# Side-chain requirements of a minibinder for a Pantoea DUF1795 protein

A β-sheet surface with an exposed edge poses a mixed chemical problem: its backbone needs hydrogen-bond partners, while its face intersperses polar side chains with hydrophobic ones. The DUF1795 domain-containing protein from Pantoea presented such a site, against which variants of a 64-residue minibinder were ranked. All structures and binding changes described here were computational predictions rather than experimental observations.

Target sequence: MNNTLLCVEGTLHFNEDVRTQYINIVMFKTGQQITINRSPIAAGRTLAEDISQQINNAEKILNNFKLIEMEEINNGDTFTDSIKVIYTFSPGPGTANRLWQVSYACQISEDKIINFTSVYPDEVSMENEINRLHHCVTNFKMNKI

Starting binder sequence: HKKGIQVDASGKIDGEDVYLDIFIPTKDKNLNFLLALIQEEHKKAFSKYKIDKTVVFNAEVIFH

A model of the two together, with the target as the first chain:
Amino acid sequence: MNNTLLCVEGTLHFNEDVRTQYINIVMFKTGQQITINRSPIAAGRTLAEDISQQINNAEKILNNFKLIEMEEINNGDTFTDSIKVIYTFSPGPGTANRLWQVSYACQISEDKIINFTSVYPDEVSMENEINRLHHCVTNFKMNKI
Amino acid sequence: HKKGIQVDASGKIDGEDVYLDIFIPTKDKNLNFLLALIQEEHKKAFSKYKIDKTVVFNAEVIFH
């Protein structure tokens, strides 16, 4: 725990200990975004077990949650394992509108996952743009250490 | 007392620095479930720019 955060322009200071998480946001000229975030996984736990727990949690928290697809993806040697998840949910109670969330959870080490996520306003938008997310994930290359 | 997440993002569009600093009130601390809200607010911040190429933002999420 710490009470500071370093950013490009300077340092933020807080009156309390805070938790922070680094993310990347990629914006394409079409308006589509990809968010990249990192999460831990317990050593020895399979990616499928971790993602199944995340889906169970989503069912409890998100309005009108529905799992559409969960599929292991072969990315060659880049990731230890990868799972594509598609689900829908309503952004607020009592609405007919559903958002479509596609996440690729990619295991990069025994204890670390990198997630690539796009959220779409409807199924047609997802169908039109999902290959962009897929290509970004499948062309990902690990940096040299 | 106020629970939520703060998102501090920065990037460049056509050589200009662009910043996003937002607060989303929520009791949920699982970032995967907040991405729709983050993407919506990030899209609003971009609405005034004409984007003709891919832009990358680096951001920190601060959990209060």
């Amino acid at each position: 725990m710490n009470n500071t955060l370093l950013c490009v322009e300077g340092t933020l200071h807080f009156n309390e200990d805070v938790r922070t998480q680094y993310i990347n946001i990629v914006m394409f000229k079409t308006g589509q975004q990809i968010t990249i975030n990192r999460s831990p996984i317990a050593a020895g736990r399979t990616l499928a077990e971790d993602i199944s727990q995340q889906i169970n949690n989503a069912e409890k928290i998100l309005n009108n949650f529905k799992l559409i697809e969960m599929e292991e993806i072969n990315n060659g040697d880049t990731f230890t394992d990868s799972i594509k998840v598609i689900y829908t949910f309503s952004p607020g109670p009592g609405t007919a509108n559903r958002l479509w969330q596609v996440s690729y959870a990619c295991q990069i080490s025994e204890d670390k996952i990198i997630n690539f996520t796009s959220v779409y306003p409807d199924e047609v938008s997802m169908e039109n743009e999902i290959n962009r997310l897929h290509h970004c994930v499948t062309n990902f290359k690990m940096n040299k250490i | 007392h106020k629970k939520g997440i703060q998102v501090d993002a920065s990037g460049k569009i056509d050589g200009e620095d662009v910043y996003l600093d937002i607060f989303i009130p929520t009791k949920d601390k699982n970032l995967n479930f907040l991405l729709a809200l983050i993407q919506e607010e990030h899209k609003k911040a971009f609405s005034k720019y004409k984007i003709d190429k891919t832009v990358v933002f680096n951001a920190e999420v601060i959990f209060h």

In the starting model, the binder's third strand (V55 to F63) paired with the target strand running from R19 to M27. The binder's helix lay across the adjoining sheet, meeting polar target residues such as Q33, T35 and N37 and nonpolar ones such as I25, F89 and V119. Each mutant was compared with the parent sequence, meaning the best design up to that point. All mutations were in the binder.

## The paired strand and the start of the helix

F57L left predicted binding essentially unchanged and was not retained. Like phenylalanine, leucine at this strand position made a backbone hydrogen bond with target I25 and rested against its side chain. Binder F33 lost contact with target L62, and binder H42 with target M27 and Q33, at no evident cost. The aromatic ring appeared dispensable.

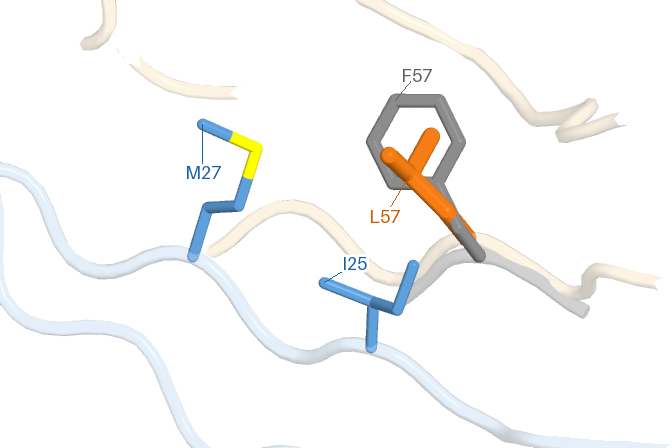
F57L beside target I25 and M27, with the old side chain in gray, the new one in orange and target residues in blue. Dashes in these pictures mark polar contacts in a single prediction; the description keeps to bonds found in a majority of the models.

K29Q, in the loop before the helix, also made little difference to computed binding, and the parent sequence stood. Both residues bonded to target R19 through their backbone, which probably explains why the side-chain charge mattered little. The hydrogen bond to target Q54 passed from binder N30 to N32.

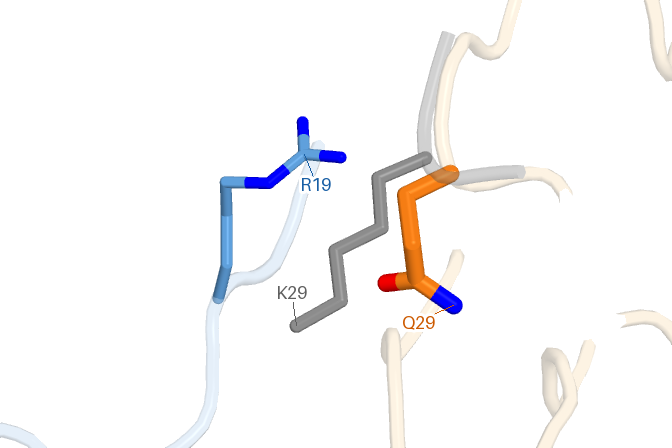
K29Q shown with target R19.

N32D+V61A was a far poorer predicted binder and was discarded. In the parent sequence, helix residue N32 hydrogen-bonded to target N37 and, through its backbone, to Q101, while strand residue V61 paired with target Q21 and touched I23. The mutant could not be placed reliably on the target. A partly buried charge or reduced hydrophobic contact could have been responsible, but the two effects were not separated.

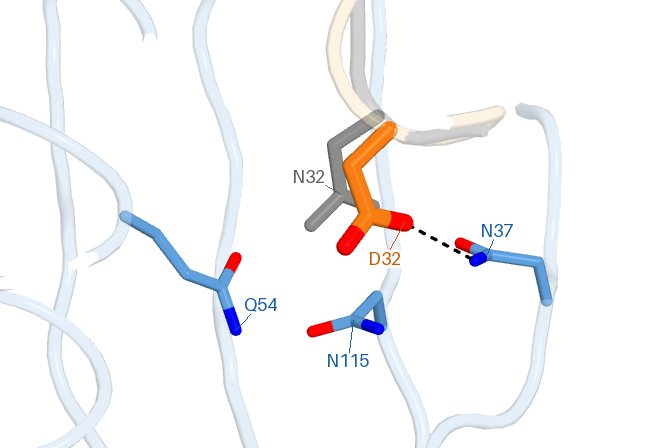
N32D shown with target N37, Q54 and N115.

L35I improved predicted binding and entered the parent sequence. Both isomers reached from the helix to target T35 and T117, and the only contact change was that binder I51 no longer met target M27. The contacts therefore did not explain the gain, although the β-branched shape of isoleucine may have fitted the threonine surface more closely.

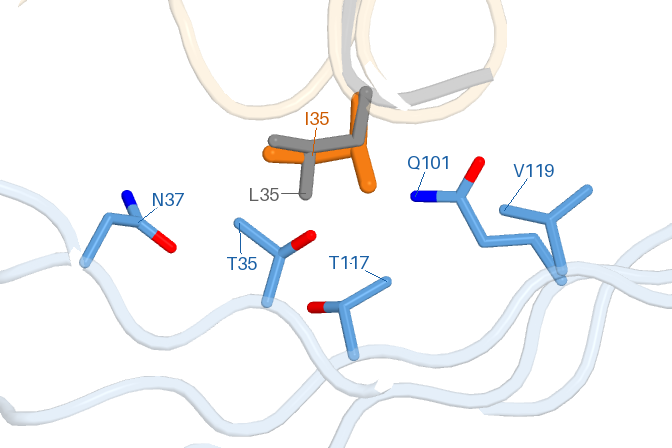
L35I among target T35, N37, Q101, T117 and V119.

D28Y+V61E caused a large predicted loss and was rejected. Loop residue D28 had only grazed target I61, whereas binder V61 had lain against target I23 within the strand pairing. No dependable model of the mutant complex was obtained. A carboxylate beside a hydrophobic side chain was a plausible cause, though the tyrosine could also have contributed.

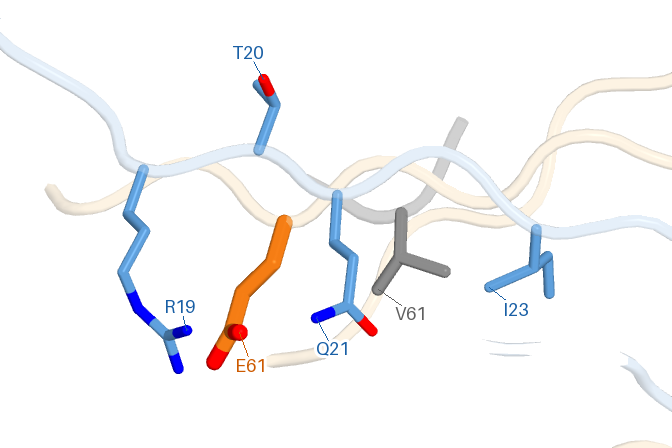
V61E, laid onto the earlier design's pose, with target R19, T20, Q21 and I23.

With N58F+H64Y, computed binding stayed about level, and neither mutation was kept. Phenylalanine preserved the contact of strand residue N58 with target Y22 but gave up its hydrogen bonds to Y22 and N24. Neither residue at terminal position 64 engaged the target consistently. Elsewhere, binder I51 replaced binder F46 against target M27, and binder F63 reached target Q21. The asparagine's hydrogen bonds seemed either unimportant or compensated.

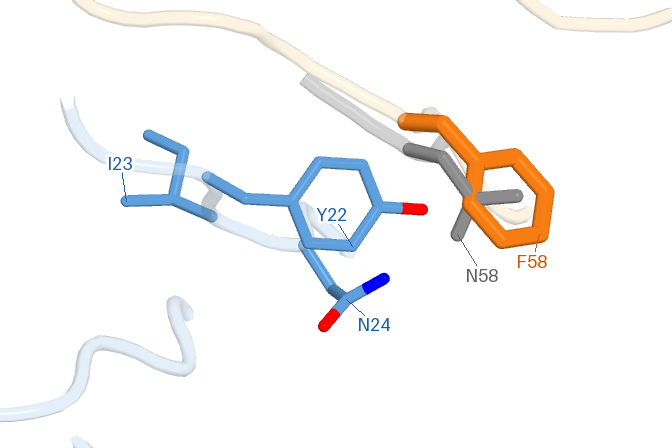
N58F alongside target Y22, I23 and N24.

## The helix across the sheet face

A36L+K53E was predicted to bind more weakly and was set aside. Helix residue A36 had nestled against target F89 and V119; leucine kept F89 but touched L99 in place of V119. Loop position 53 only brushed target M27 and K29, whether as lysine or glutamate. Leucine may have been too bulky for the alanine's niche, but an effect of the charge reversal could not be excluded.

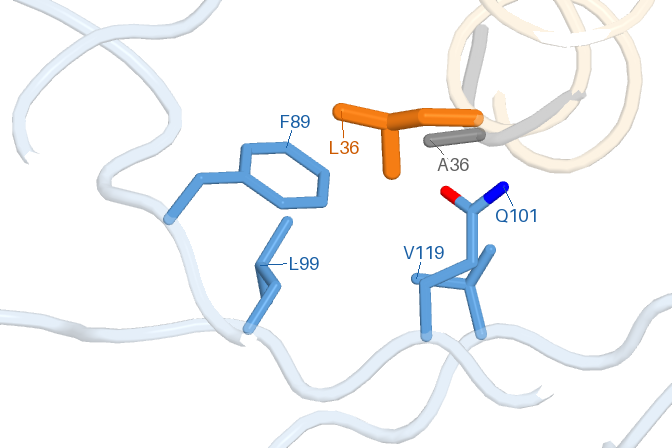
A36L among target F89, L99, Q101 and V119.

F46L produced a large predicted gain and was carried forward with L35I. At this position late in the helix, phenylalanine and leucine both contacted target M27. Nearby, binder K43 took over from binder H42 as a neighbour of that methionine. A smaller aliphatic side chain may have let the helix settle more comfortably around target M27, although such modest contact changes did not account for the size of the effect.

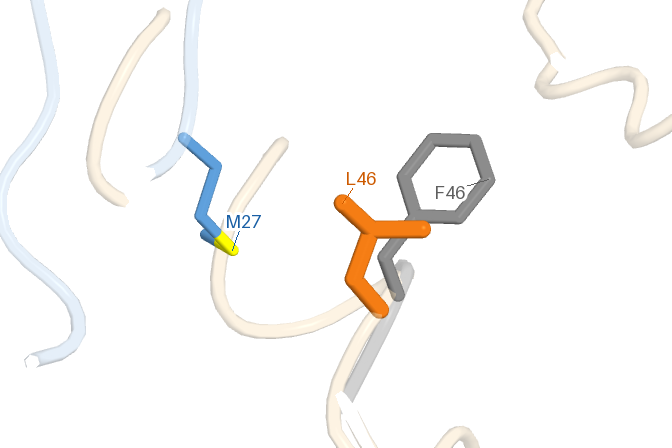
F46L beside target M27.

Computed binding went down with Q39I, so glutamine stayed. From the middle of the helix, Q39 had contacted target Q33 and hydrogen-bonded to it through the backbone, while also bonding to target T35 and the backbone of T117. Isoleucine touched target Q33 and V119 but made none of those bonds. Binder H42 and F57 gained contact with target M27, and binder K43 moved from target M27 to Q33. Hydrophobic contact apparently could not replace an amide matched to the polar groups of the sheet.

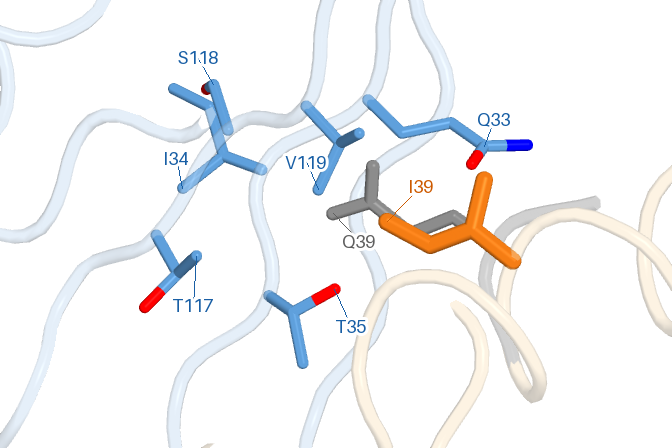
Q39I with target residues including Q33, T35, T117 and V119.

## The strand edge and the periphery

E60P reduced predicted binding and was not adopted. Glutamate had lain against target L5 and Y22, whereas proline met L5 and C7. Binder L31 lost target N37, binder Q39 lost its backbone bond to target Q33, and binder K43 shifted from target M27 to Q33. New contacts joined binder I38 to target I23 and binder I62 to target F14. Proline restricts the backbone and lacks an amide hydrogen, so it probably suited this paired strand poorly.

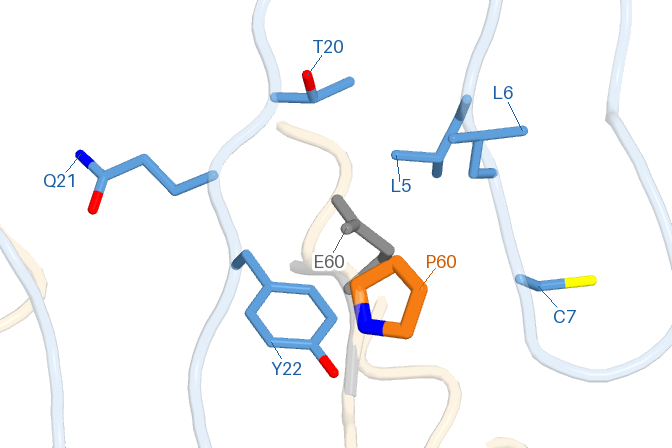
E60P with target residues including L5, C7 and Y22.

N58A was about as good a predicted binder as the parent sequence, which was kept. Alanine still touched target Y22 but could not hydrogen-bond to Y22 or N24. Together with the earlier phenylalanine mutant, this suggested that those bonds contributed little, perhaps because water could satisfy the same groups.

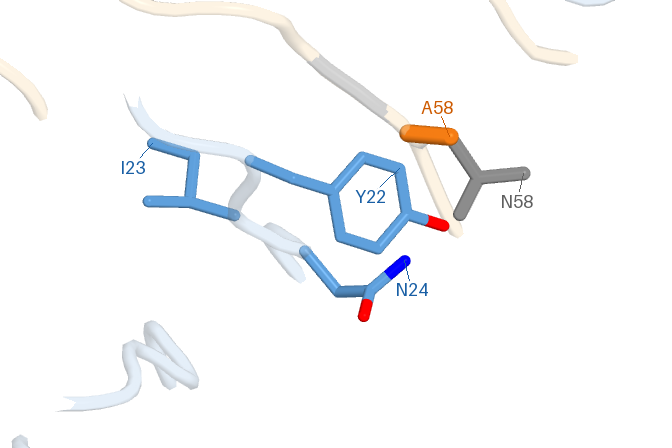
N58A alongside target Y22, I23 and N24.

D8L+D28E was predicted to bind more tightly, and both mutations joined the parent sequence. Position 8, in the first strand, had no persistent target contact before or after, and E28 skimmed target I61 much as D28 had. Binder K43 gained target Q33, while binder N32 lost its backbone bond to target Q101 and binder F63 lost target T20. These changes offered no clear explanation. Leucine's greater preference for strands might have helped the binder's fold, but neither mutation was tested alone.

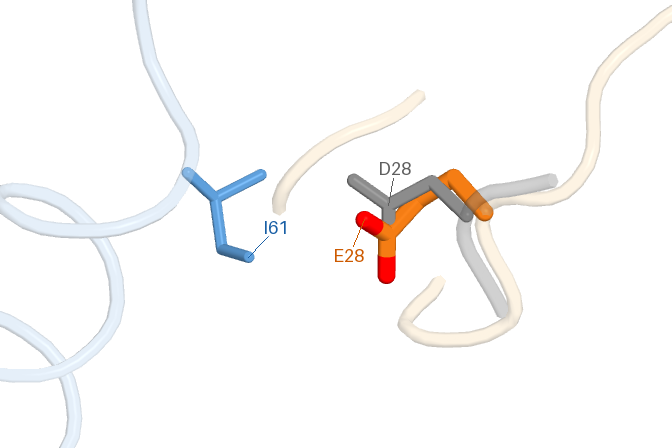
D28E shown with target I61.

F57L+V61L gave a predicted loss and was dropped. Both positions kept their backbone pairing, with target I25 and Q21 respectively, and L61 still touched target I23. Binder N32 regained its bond to target Q101 and binder F33 its contact with target L62, while binder K43 and I62 parted from target Q33 and T20, respectively. Because F57L alone had been neutral, V61L was the likelier cause, although that comparison involved an earlier parent sequence. Compact, β-branched valine may have suited the site better.

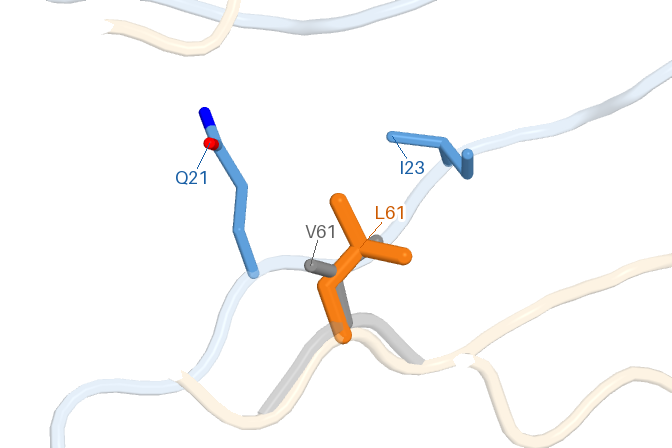
V61L beside target Q21 and I23.

F57V was a poorer predicted binder, and phenylalanine remained. The backbone bond to target I25 persisted, and the only contact lost was between binder K43 and target Q33, leaving the result largely unexplained. Since leucine had been tolerated here, valine may have been too short to fill the space between the binder's strand and its surroundings.

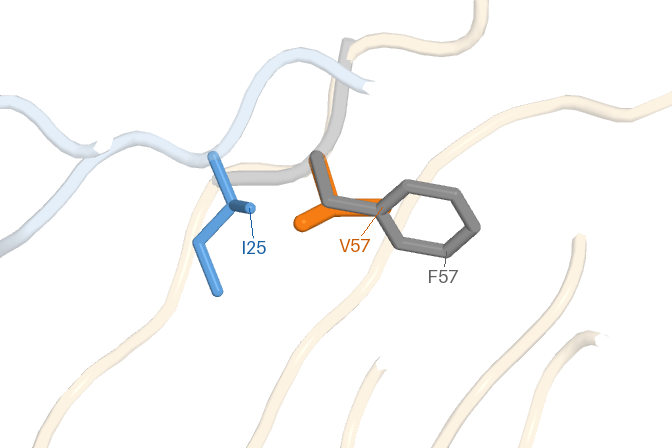
F57V beside target I25.

## Hydrophobic contacts of the helix and strand ends

A36L+F63W lowered computed binding and was not carried forward. Leucine at position 36 again met target F89 and L99 and gave up the alanine's contact with V119. At position 63, tryptophan preserved the backbone pairing with target R19 and the contacts with R19 and Q21, and added T20. Predicted losses in both mutants containing A36L pointed toward crowding at position 36, though neither isolated that mutation.

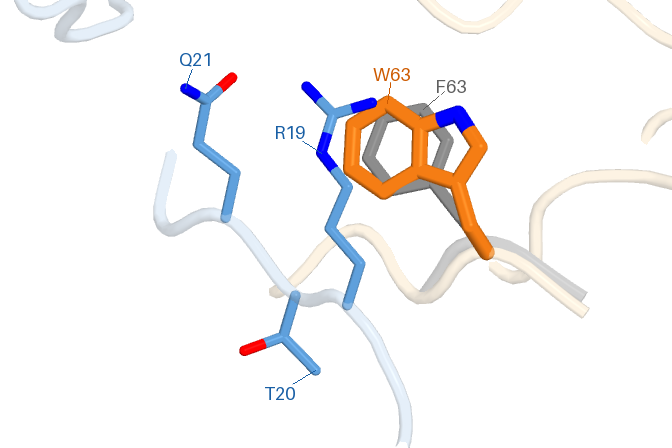
F63W with target R19, T20 and Q21.

V56I had no appreciable effect on predicted binding, and valine was retained. Both β-branched residues leaned on target V26 from the paired strand, and no other contact changed. The extra methylene group appeared to be accommodated without benefit.

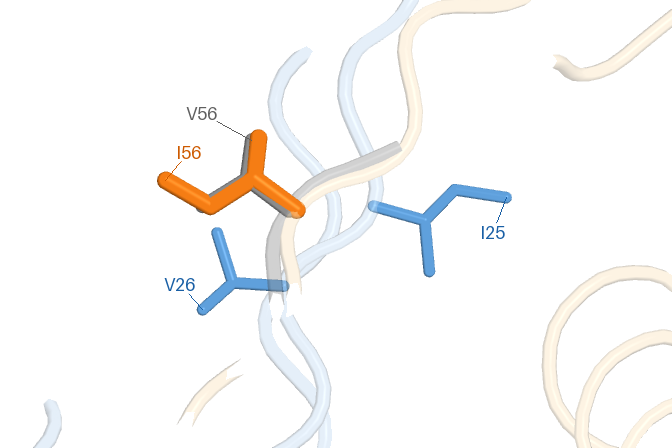
V56I beside target I25 and V26.

## The interface as a whole

The highest-ranked design was D8L+D28E+L35I+F46L. It was a far better predicted binder than the starting sequence, and its interface was modelled with confidence.

Final binder sequence: HKKGIQVLASGKIDGEDVYLDIFIPTKEKNLNFLIALIQEEHKKALSKYKIDKTVVFNAEVIFH

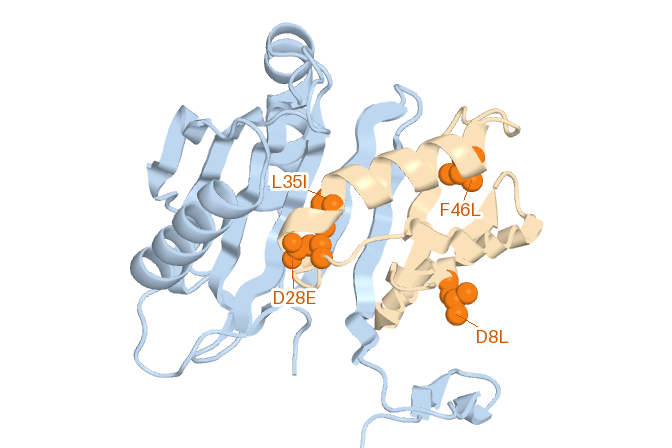
The whole final complex, with the target in pale blue, the binder in pale orange and side chains that differ from the start as orange spheres.

The predictions favored a binder strand paired with the target's edge through positions 55, 57, 59, 61 and 63. Valine was preferred at 61, against target I23: every mutant replacing it lost predicted binding, although each carried a second mutation. Position 57 accepted phenylalanine or leucine, whereas valine there and proline at 60 were disfavored. Binder positions 29, 56 and 58 tolerated the substitutions tried.

On the helix, the predictions favored isoleucine over leucine at 35, against target T35 and T117, and especially leucine over phenylalanine at 46, against target M27. Between them, position 39 was better served by hydrogen-bonding glutamine than by isoleucine. Less certain evidence from double mutants supported a small residue at 36, neutral asparagine rather than aspartate at 32, and the pair L8 and E28. Overall, the modelled target preferred an undistorted partner strand, polar groups opposite the polar patch around its Q33, and closely fitted aliphatic side chains over added bulk or charge within the interface.